Engineer: The target is the SCP2 sterol-binding domain-containing protein from Marivivens: MTFEDNVAIIRKGTERASLSDTLKFDCGDDGCIVLGPEGVATADAPADCTIRISTDNLSKLLHGKLNPMTGVMMGKLKVSGNPAVAMKLGQLISQSL

The starting antibody Fv, numbered sequentially along each chain, is: VH: EVQLVESGGGLVQPGGSLRLSCAASGFSFYGTDMHWVRQAPGKGLEWVASINTYFDFPSYADSVKGRFTISADTSKNTAYLQMNSLRAEDTAVYYCARGEAFAIDADGAFIVFAYWGQGTLVTVSS VL: DIQMTQSPSSLSASVGDRVTITCRASQSIGNALAWYQQKPGKAPKLLIYSADKLHSGVPSRFSGSRSGTDFTLTISSLQPEDFATYYCQQSDSDENVFTFGQGTKVEIK

Analyst: All structures and binding changes here are computed, and none is confirmed by measurement.

Engineer: What does heavy-chain p.Ile111Thr do?

Analyst: Predicted binding is far weaker. In CDR-H3, Ile111 rests against target Met69 and Thr70, and the mutant has no reliable pose. Threonine is smaller and more polar, so it probably covers that patch poorly.

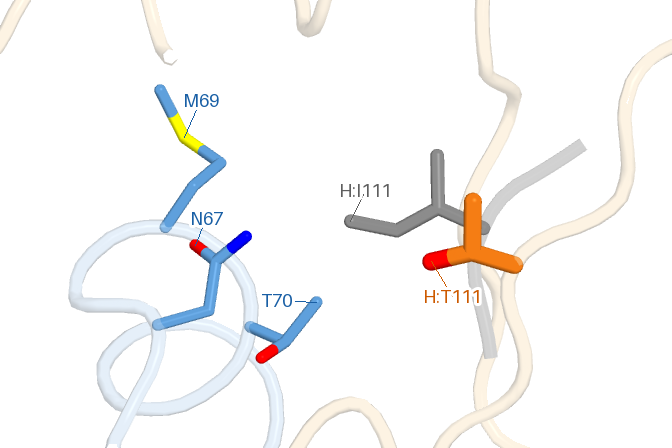
Heavy-chain p.Ile111Thr near target Asn67, Met69 and Thr70, with the old side chain gray, the new orange and the target blue. Dashes in these pictures mark polar contacts in a single prediction; the discussion ignores those that don't recur across predictions.

Engineer: And heavy-chain p.Asp56Asn + p.Phe57Tyr + p.Ala106Asp + p.Gly108Ser?

Analyst: Predicted affinity is much higher, making this the running best. In CDR-H2, Phe57 touches target Leu61 and Gly90. Tyr57 hydrogen-bonds to the target backbone at Leu61, Gly64, Lys65 and Leu66, and its contacts extend to Pro68, Leu89 and Ile93. The other three positions only graze the target, before and after. Still, no single edit can take the credit.

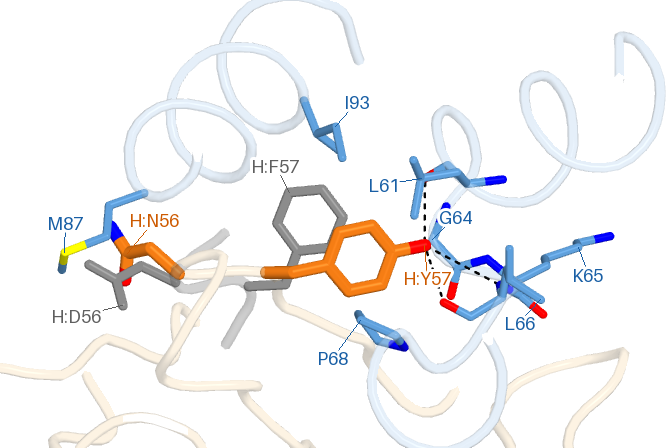
Heavy-chain p.Phe57Tyr + p.Asp56Asn with target residues including Leu61, Pro68, Met87 and Ile93.

Engineer: What about heavy-chain p.Asn52Phe on top of that?

Analyst: The modelled interaction gets stronger, and the edit joins the running best. Asn52 in CDR-H2 touches only target Pro68, while Phe52 also reaches Met69. A ring plausibly suits these nonpolar side chains better than an amide does.

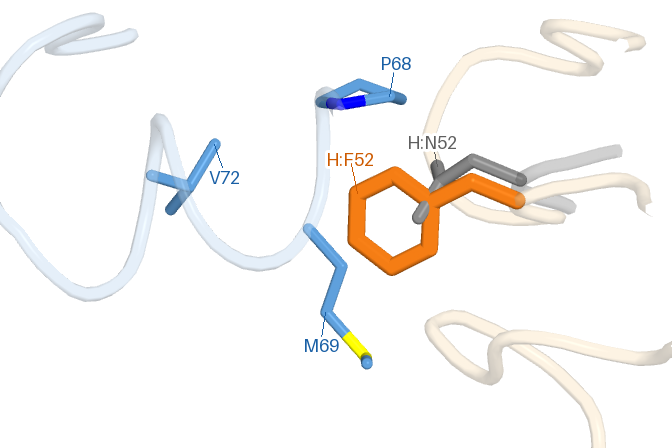
Heavy-chain p.Asn52Phe beside target Pro68, Met69 and Val72.

Engineer: What happens with light-chain p.Ser93Glu?

Analyst: Predicted binding is essentially unchanged, so the edit is not kept. Ser93 in CDR-L3 shares a backbone hydrogen bond with target Asn67. Glu93 loses it and only brushes target Lys65, which suggests that bond is dispensable.

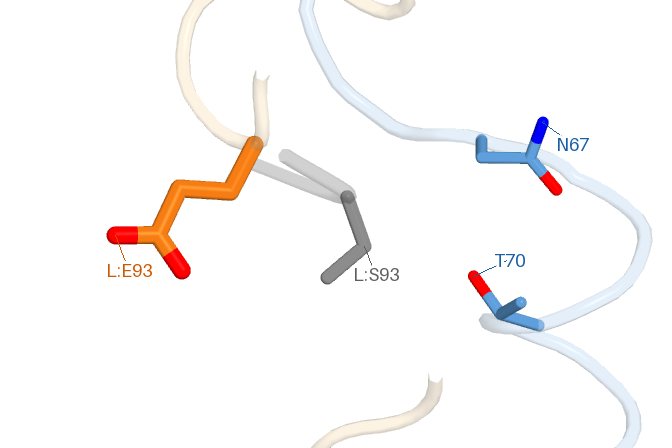
Light-chain p.Ser93Glu near target Asn67 and Thr70.

Engineer: How does heavy-chain p.Pro58Tyr + p.Ser108Tyr fare?

Analyst: It is far less likely to bind, by the model. Pro58 skims target Gly90 and Ser94, and Ser108 skims Met74. The mutant cannot be placed reliably. Added bulk or the loss of proline's rigidity might disturb a loop.

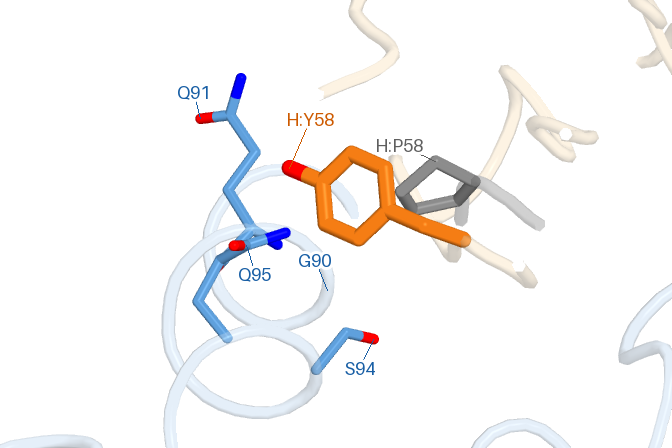
Heavy-chain p.Pro58Tyr near target Gly90, Gln91, Ser94 and Gln95.

Engineer: Next is heavy-chain p.Asp33Gly + p.Tyr54Phe + p.Ile111Leu, with light-chain p.Asp94Gly.

Analyst: Predicted affinity is much lower. In the running best, heavy-chain Asp33 and Ile111 both touch target Met69, Tyr54 touches Val79, and light-chain Asp94 lies loosely near several target lysines. Glycine strips away two side chains and leucine reshapes a third, but with the new pose uncertain, the cause stays open.

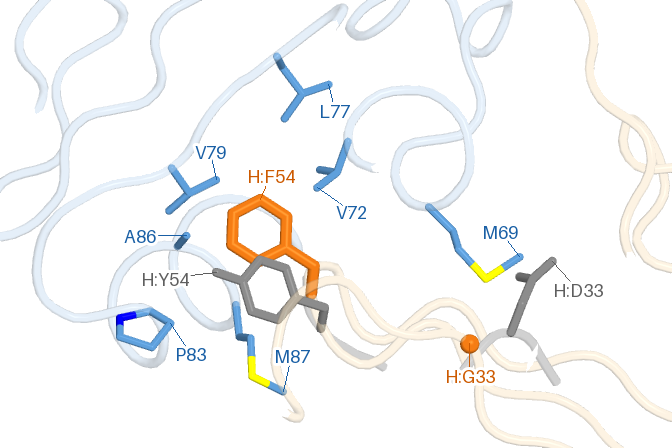
Heavy-chain p.Tyr54Phe + p.Asp33Gly with target residues including Met69, Val79 and Pro83.

Engineer: What does the reversion, heavy-chain p.Tyr57Phe, do alone?

Analyst: The modelled interaction stays about level, and the running best retains tyrosine. Phe57 gives up the hydrogen bond to the backbone of target Leu61, but still meets Leu61, Pro68 and Ile93 and adds Gly90. The ring seems to matter more than the hydroxyl, so those hydrogen bonds are a doubtful explanation for the earlier gain.

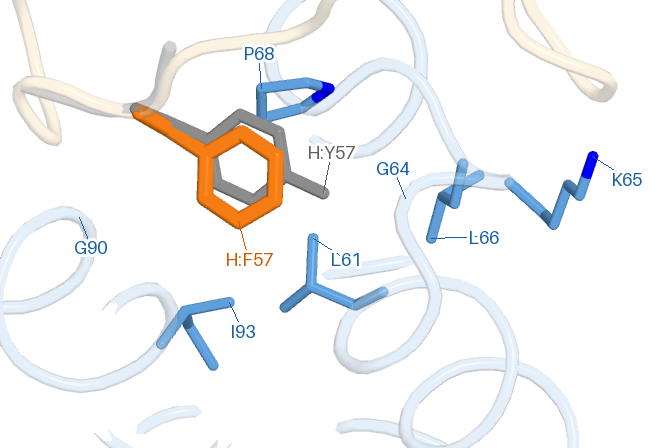
Heavy-chain p.Tyr57Phe with target residues including Leu61, Pro68, Gly90 and Ile93.

Engineer: And heavy-chain p.Phe55Gln with light-chain p.Asp94Leu?

Analyst: Predicted binding is far weaker. Phe55 in CDR-H2 sits in a pocket lined by target Pro68, Val72, Leu77, Val79, Ala86 and Leu89. The mutant has no dependable pose. Burying a polar amide there is probably costly, though removing the light-chain charge near the target's lysines may contribute.

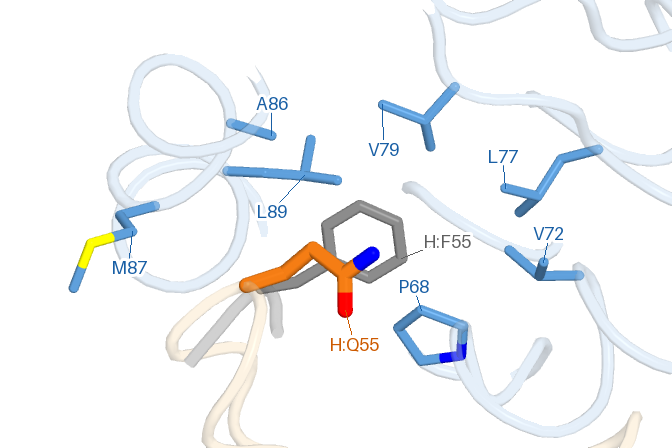
Heavy-chain p.Phe55Gln among target residues including Pro68, Val79, Ala86 and Leu89.

Engineer: What about heavy-chain p.Tyr30Asp + p.Asp33Gln + p.Asp107Ser, with light-chain p.Ser93Thr?

Analyst: The modelled interaction gets much weaker. Heavy-chain position 30 loses its contact with target Met87, and position 107 its hydrogen bond to Lys76. Heavy-chain Gln33 gains a hydrogen bond to target Asn67, and light-chain Thr93 adds contacts with Asn67 and Thr70. The losses, which include two negative charges traded for one elsewhere, apparently outweigh these gains.

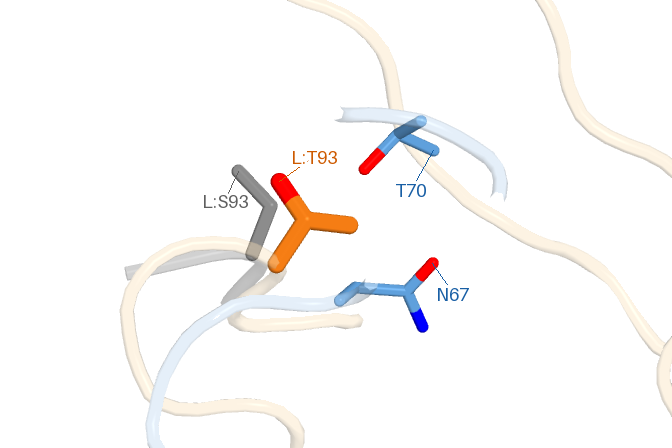
Light-chain p.Ser93Thr beside target Asn67 and Thr70.

Engineer: How about heavy-chain p.Phe55Tyr + p.Ile111Asn?

Analyst: By the model, this mutant is far less likely to bind. It adds polar groups at two largely nonpolar contacts, the pocket and the patch at target Met69 and Thr70. No convincing pose emerges, and either edit could be responsible.

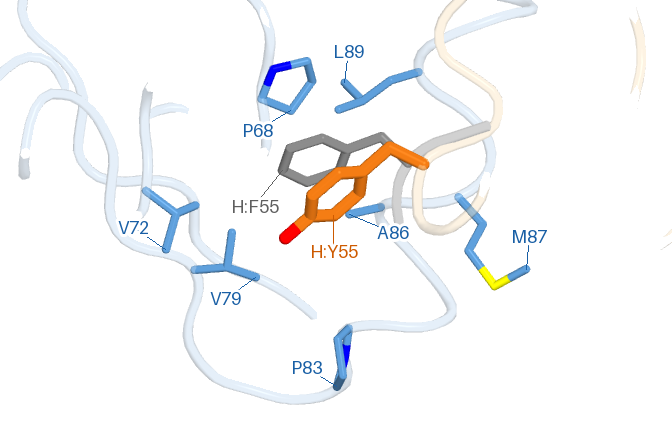
Heavy-chain p.Phe55Tyr with target residues including Pro68, Val72, Val79 and Leu89.

Engineer: And heavy-chain p.Phe55Ser with light-chain p.Glu95Trp?

Analyst: Predicted affinity falls steeply. Ser55 keeps the backbone hydrogen bond with target Gly90, but touches only Leu89 of the pocket lining. Trp95 cannot form the salt bridge that Glu95 makes with target Lys65. Both losses may count.

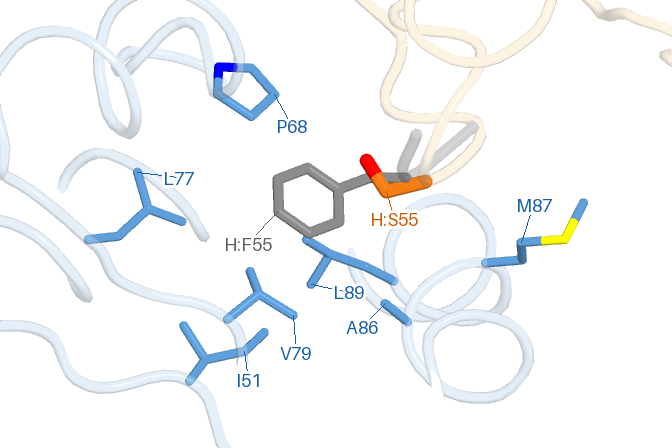
Heavy-chain p.Phe55Ser with target residues including Leu77, Val79, Ala86 and Leu89.

Engineer: What does heavy-chain p.Phe55Tyr do by itself?

Analyst: Predicted binding is much weaker. Tyr55 keeps the bond with target Gly90 and most pocket contacts, but loses Val72 and Leu77. One added hydroxyl is enough, probably because it gives up water without finding a partner in the pocket.

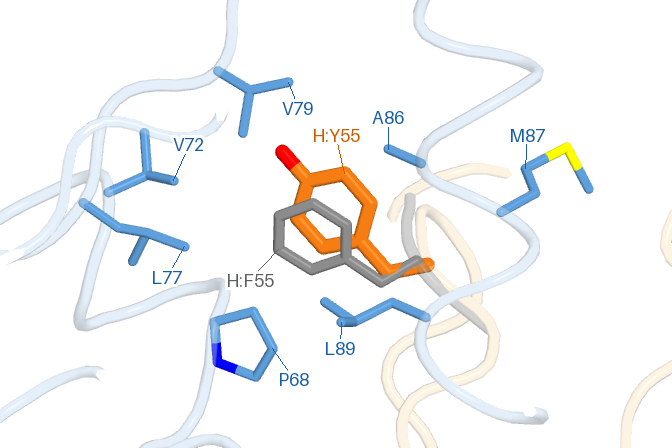
Heavy-chain p.Phe55Tyr among target residues including Val72, Leu77, Ala86 and Leu89.

Engineer: What about heavy-chain p.Phe102Pro?

Analyst: Predicted affinity hardly moves, and the edit is left out. Phe102 in CDR-H3 only grazes target Met73, and Pro102 makes no lasting contact. Heavy-chain Ala101 and Ile104 pick up target Met73 and Met74 while Ala103 lets go of Met74, so the loop seems able to adjust.

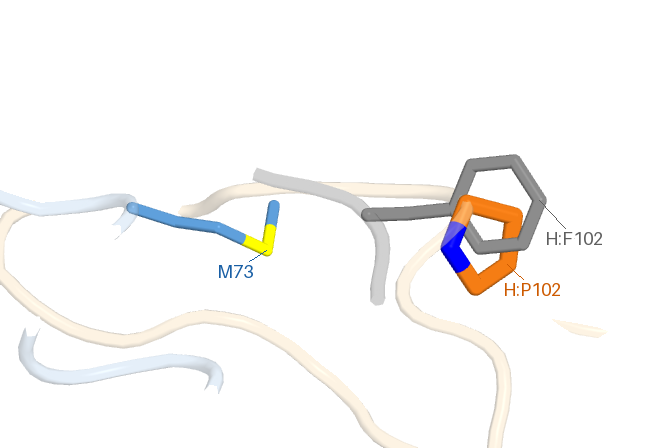
Heavy-chain p.Phe102Pro near target Met73.

Engineer: Next is heavy-chain p.Tyr54Leu + p.Asn56Ser + p.Gly99Leu + p.Ser108Gly.

Analyst: The modelled interaction gets far weaker. The edits replace the ring against target Val79 and the residue bonded to the Met87 backbone, and alter two peripheral CDR-H3 positions. Leucine might crowd the space at Gly99, but the pose is too uncertain to tell.

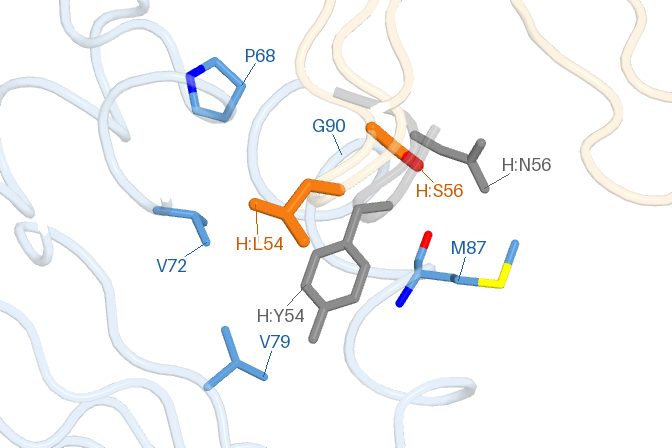
Heavy-chain p.Tyr54Leu + p.Asn56Ser, overlaid on the running best's pose, near target Val72, Val79, Met87 and Gly90.

Engineer: And heavy-chain p.Tyr54Leu + p.Phe55Asp + p.Tyr57Pro, with light-chain p.Asp94Asn?

Analyst: Binding is much less likely, by the model, and no trustworthy pose remains. CDR-H2 loses the rings that meet target Val79, Leu89 and Leu61. A charge at the nonpolar pocket and a proline constraining the loop are both plausible causes.

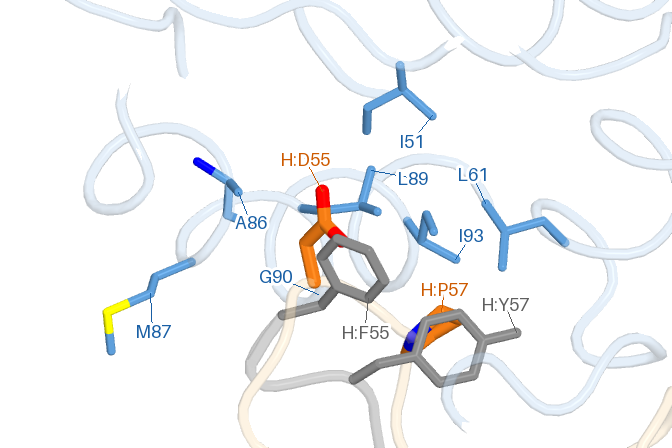
Heavy-chain p.Phe55Asp + p.Tyr57Pro, overlaid on the running best's pose, near target Leu61, Ala86, Leu89 and Ile93.

Engineer: What happens with heavy-chain p.Phe55Trp + p.Ser108Trp?

Analyst: Predicted binding is weaker. Trp55 stays in the pocket, gaining target Ile51 and losing Val72, while Trp108 still only skims Met74. Heavy-chain Tyr30 and Asn56 lose their hold on target Met87, and Tyr54 leaves Val79 for Pro83 and Ala84. The larger ring may displace its neighbours, though it is not tested alone.

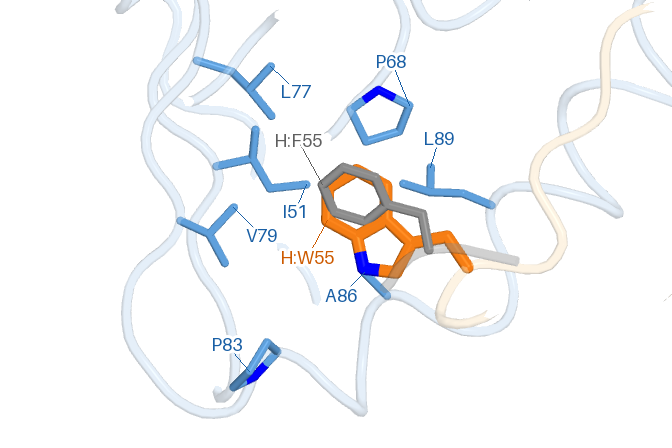
Heavy-chain p.Phe55Trp with target residues including Ile51, Leu77, Val79 and Leu89.

Engineer: How does heavy-chain p.Phe52Trp + p.Tyr54Gln + p.Gly99Leu + p.Ser108Leu do?

Analyst: Predicted affinity is far lower. The edits enlarge the ring over target Pro68 and Met69, put an amide where tyrosine meets Val79, and add bulk to CDR-H3. Without a reliable pose, crowding and polarity cannot be separated.

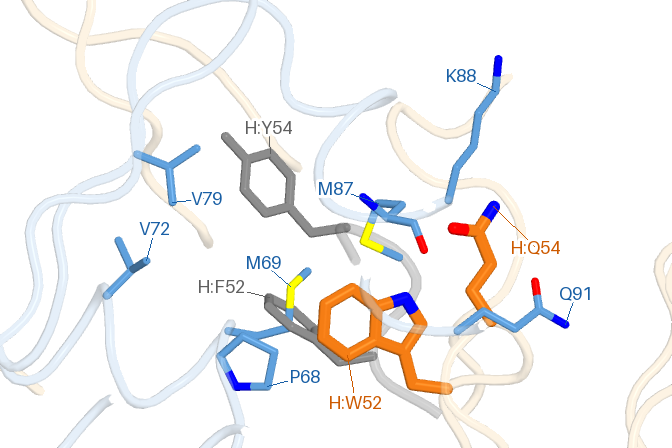
Heavy-chain p.Phe52Trp + p.Tyr54Gln with target residues including Pro68, Met69 and Val79.

Engineer: And heavy-chain p.Asp33Glu + p.Phe55Leu?

Analyst: This mutant is more likely to bind, by the model, and becomes the running best. In CDR-H1, the longer Glu33 keeps target Met69 and adds a hydrogen bond to Asn67. Leu55 touches less of the pocket, just Ala86 and Leu89, but stays nonpolar and keeps the Gly90 bond. Light-chain Asn96 also gains a hydrogen bond to the target's Gly64 backbone. Neither edit is isolated, so leucine may help or merely be tolerated.

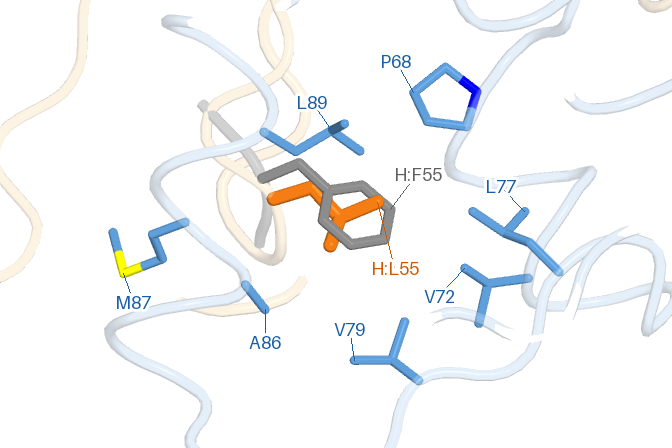
Heavy-chain p.Phe55Leu among target residues including Val79, Ala86 and Leu89.

Engineer: Which design is best overall?

Analyst: That last mutant, with predicted binding far stronger than at the start and a confidently modelled interface. It carries heavy-chain p.Asp33Glu + p.Asn52Phe + p.Phe55Leu + p.Asp56Asn + p.Phe57Tyr + p.Ala106Asp + p.Gly108Ser.

Its sequence is: VH: EVQLVESGGGLVQPGGSLRLSCAASGFSFYGTEMHWVRQAPGKGLEWVASIFTYLNYPSYADSVKGRFTISADTSKNTAYLQMNSLRAEDTAVYYCARGEAFAIDDDSAFIVFAYWGQGTLVTVSS VL: DIQMTQSPSSLSASVGDRVTITCRASQSIGNALAWYQQKPGKAPKLLIYSADKLHSGVPSRFSGSRSGTDFTLTISSLQPEDFATYYCQQSDSDENVFTFGQGTKVEIK

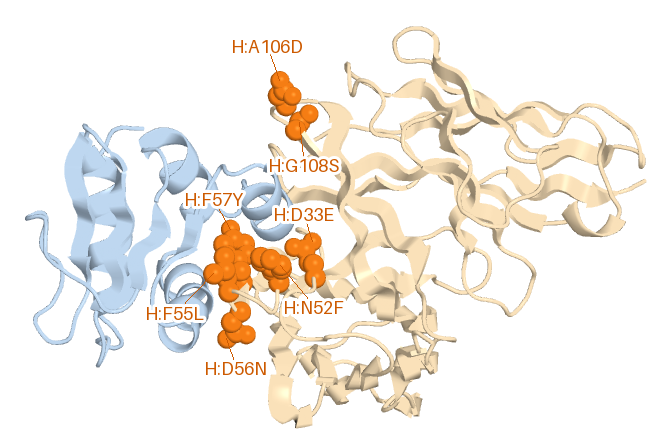
The final complex, with the target pale blue, the binder pale orange and side chains that differ from the start as orange spheres.

Engineer: What does this target want from a binder?

Analyst: The predictions favor a largely nonpolar core. On the heavy chain, that means phenylalanine at 52 over target Pro68 and Met69, leucine or phenylalanine at 55 against Ala86 and Leu89, tyrosine or phenylalanine at 57 by Leu61 and Ile93, and isoleucine at 111 on Met69 and Thr70. Heavy-chain Tyr54 by target Val79 seems worth keeping, though it only changes alongside other edits.

Around that core, the best design offers polar partners, whose separate contributions are unknown. Heavy-chain Glu33 and light-chain Asn96 bond to target Asn67, while light-chain Asp94 and Glu95 pair with target Lys76 and Lys65.

The predictions argue against polar groups at heavy-chain 55, even one hydroxyl, and against a smaller, polar residue at 111. More tentatively, they discourage added bulk at heavy-chain 55, 58, 99 and 108.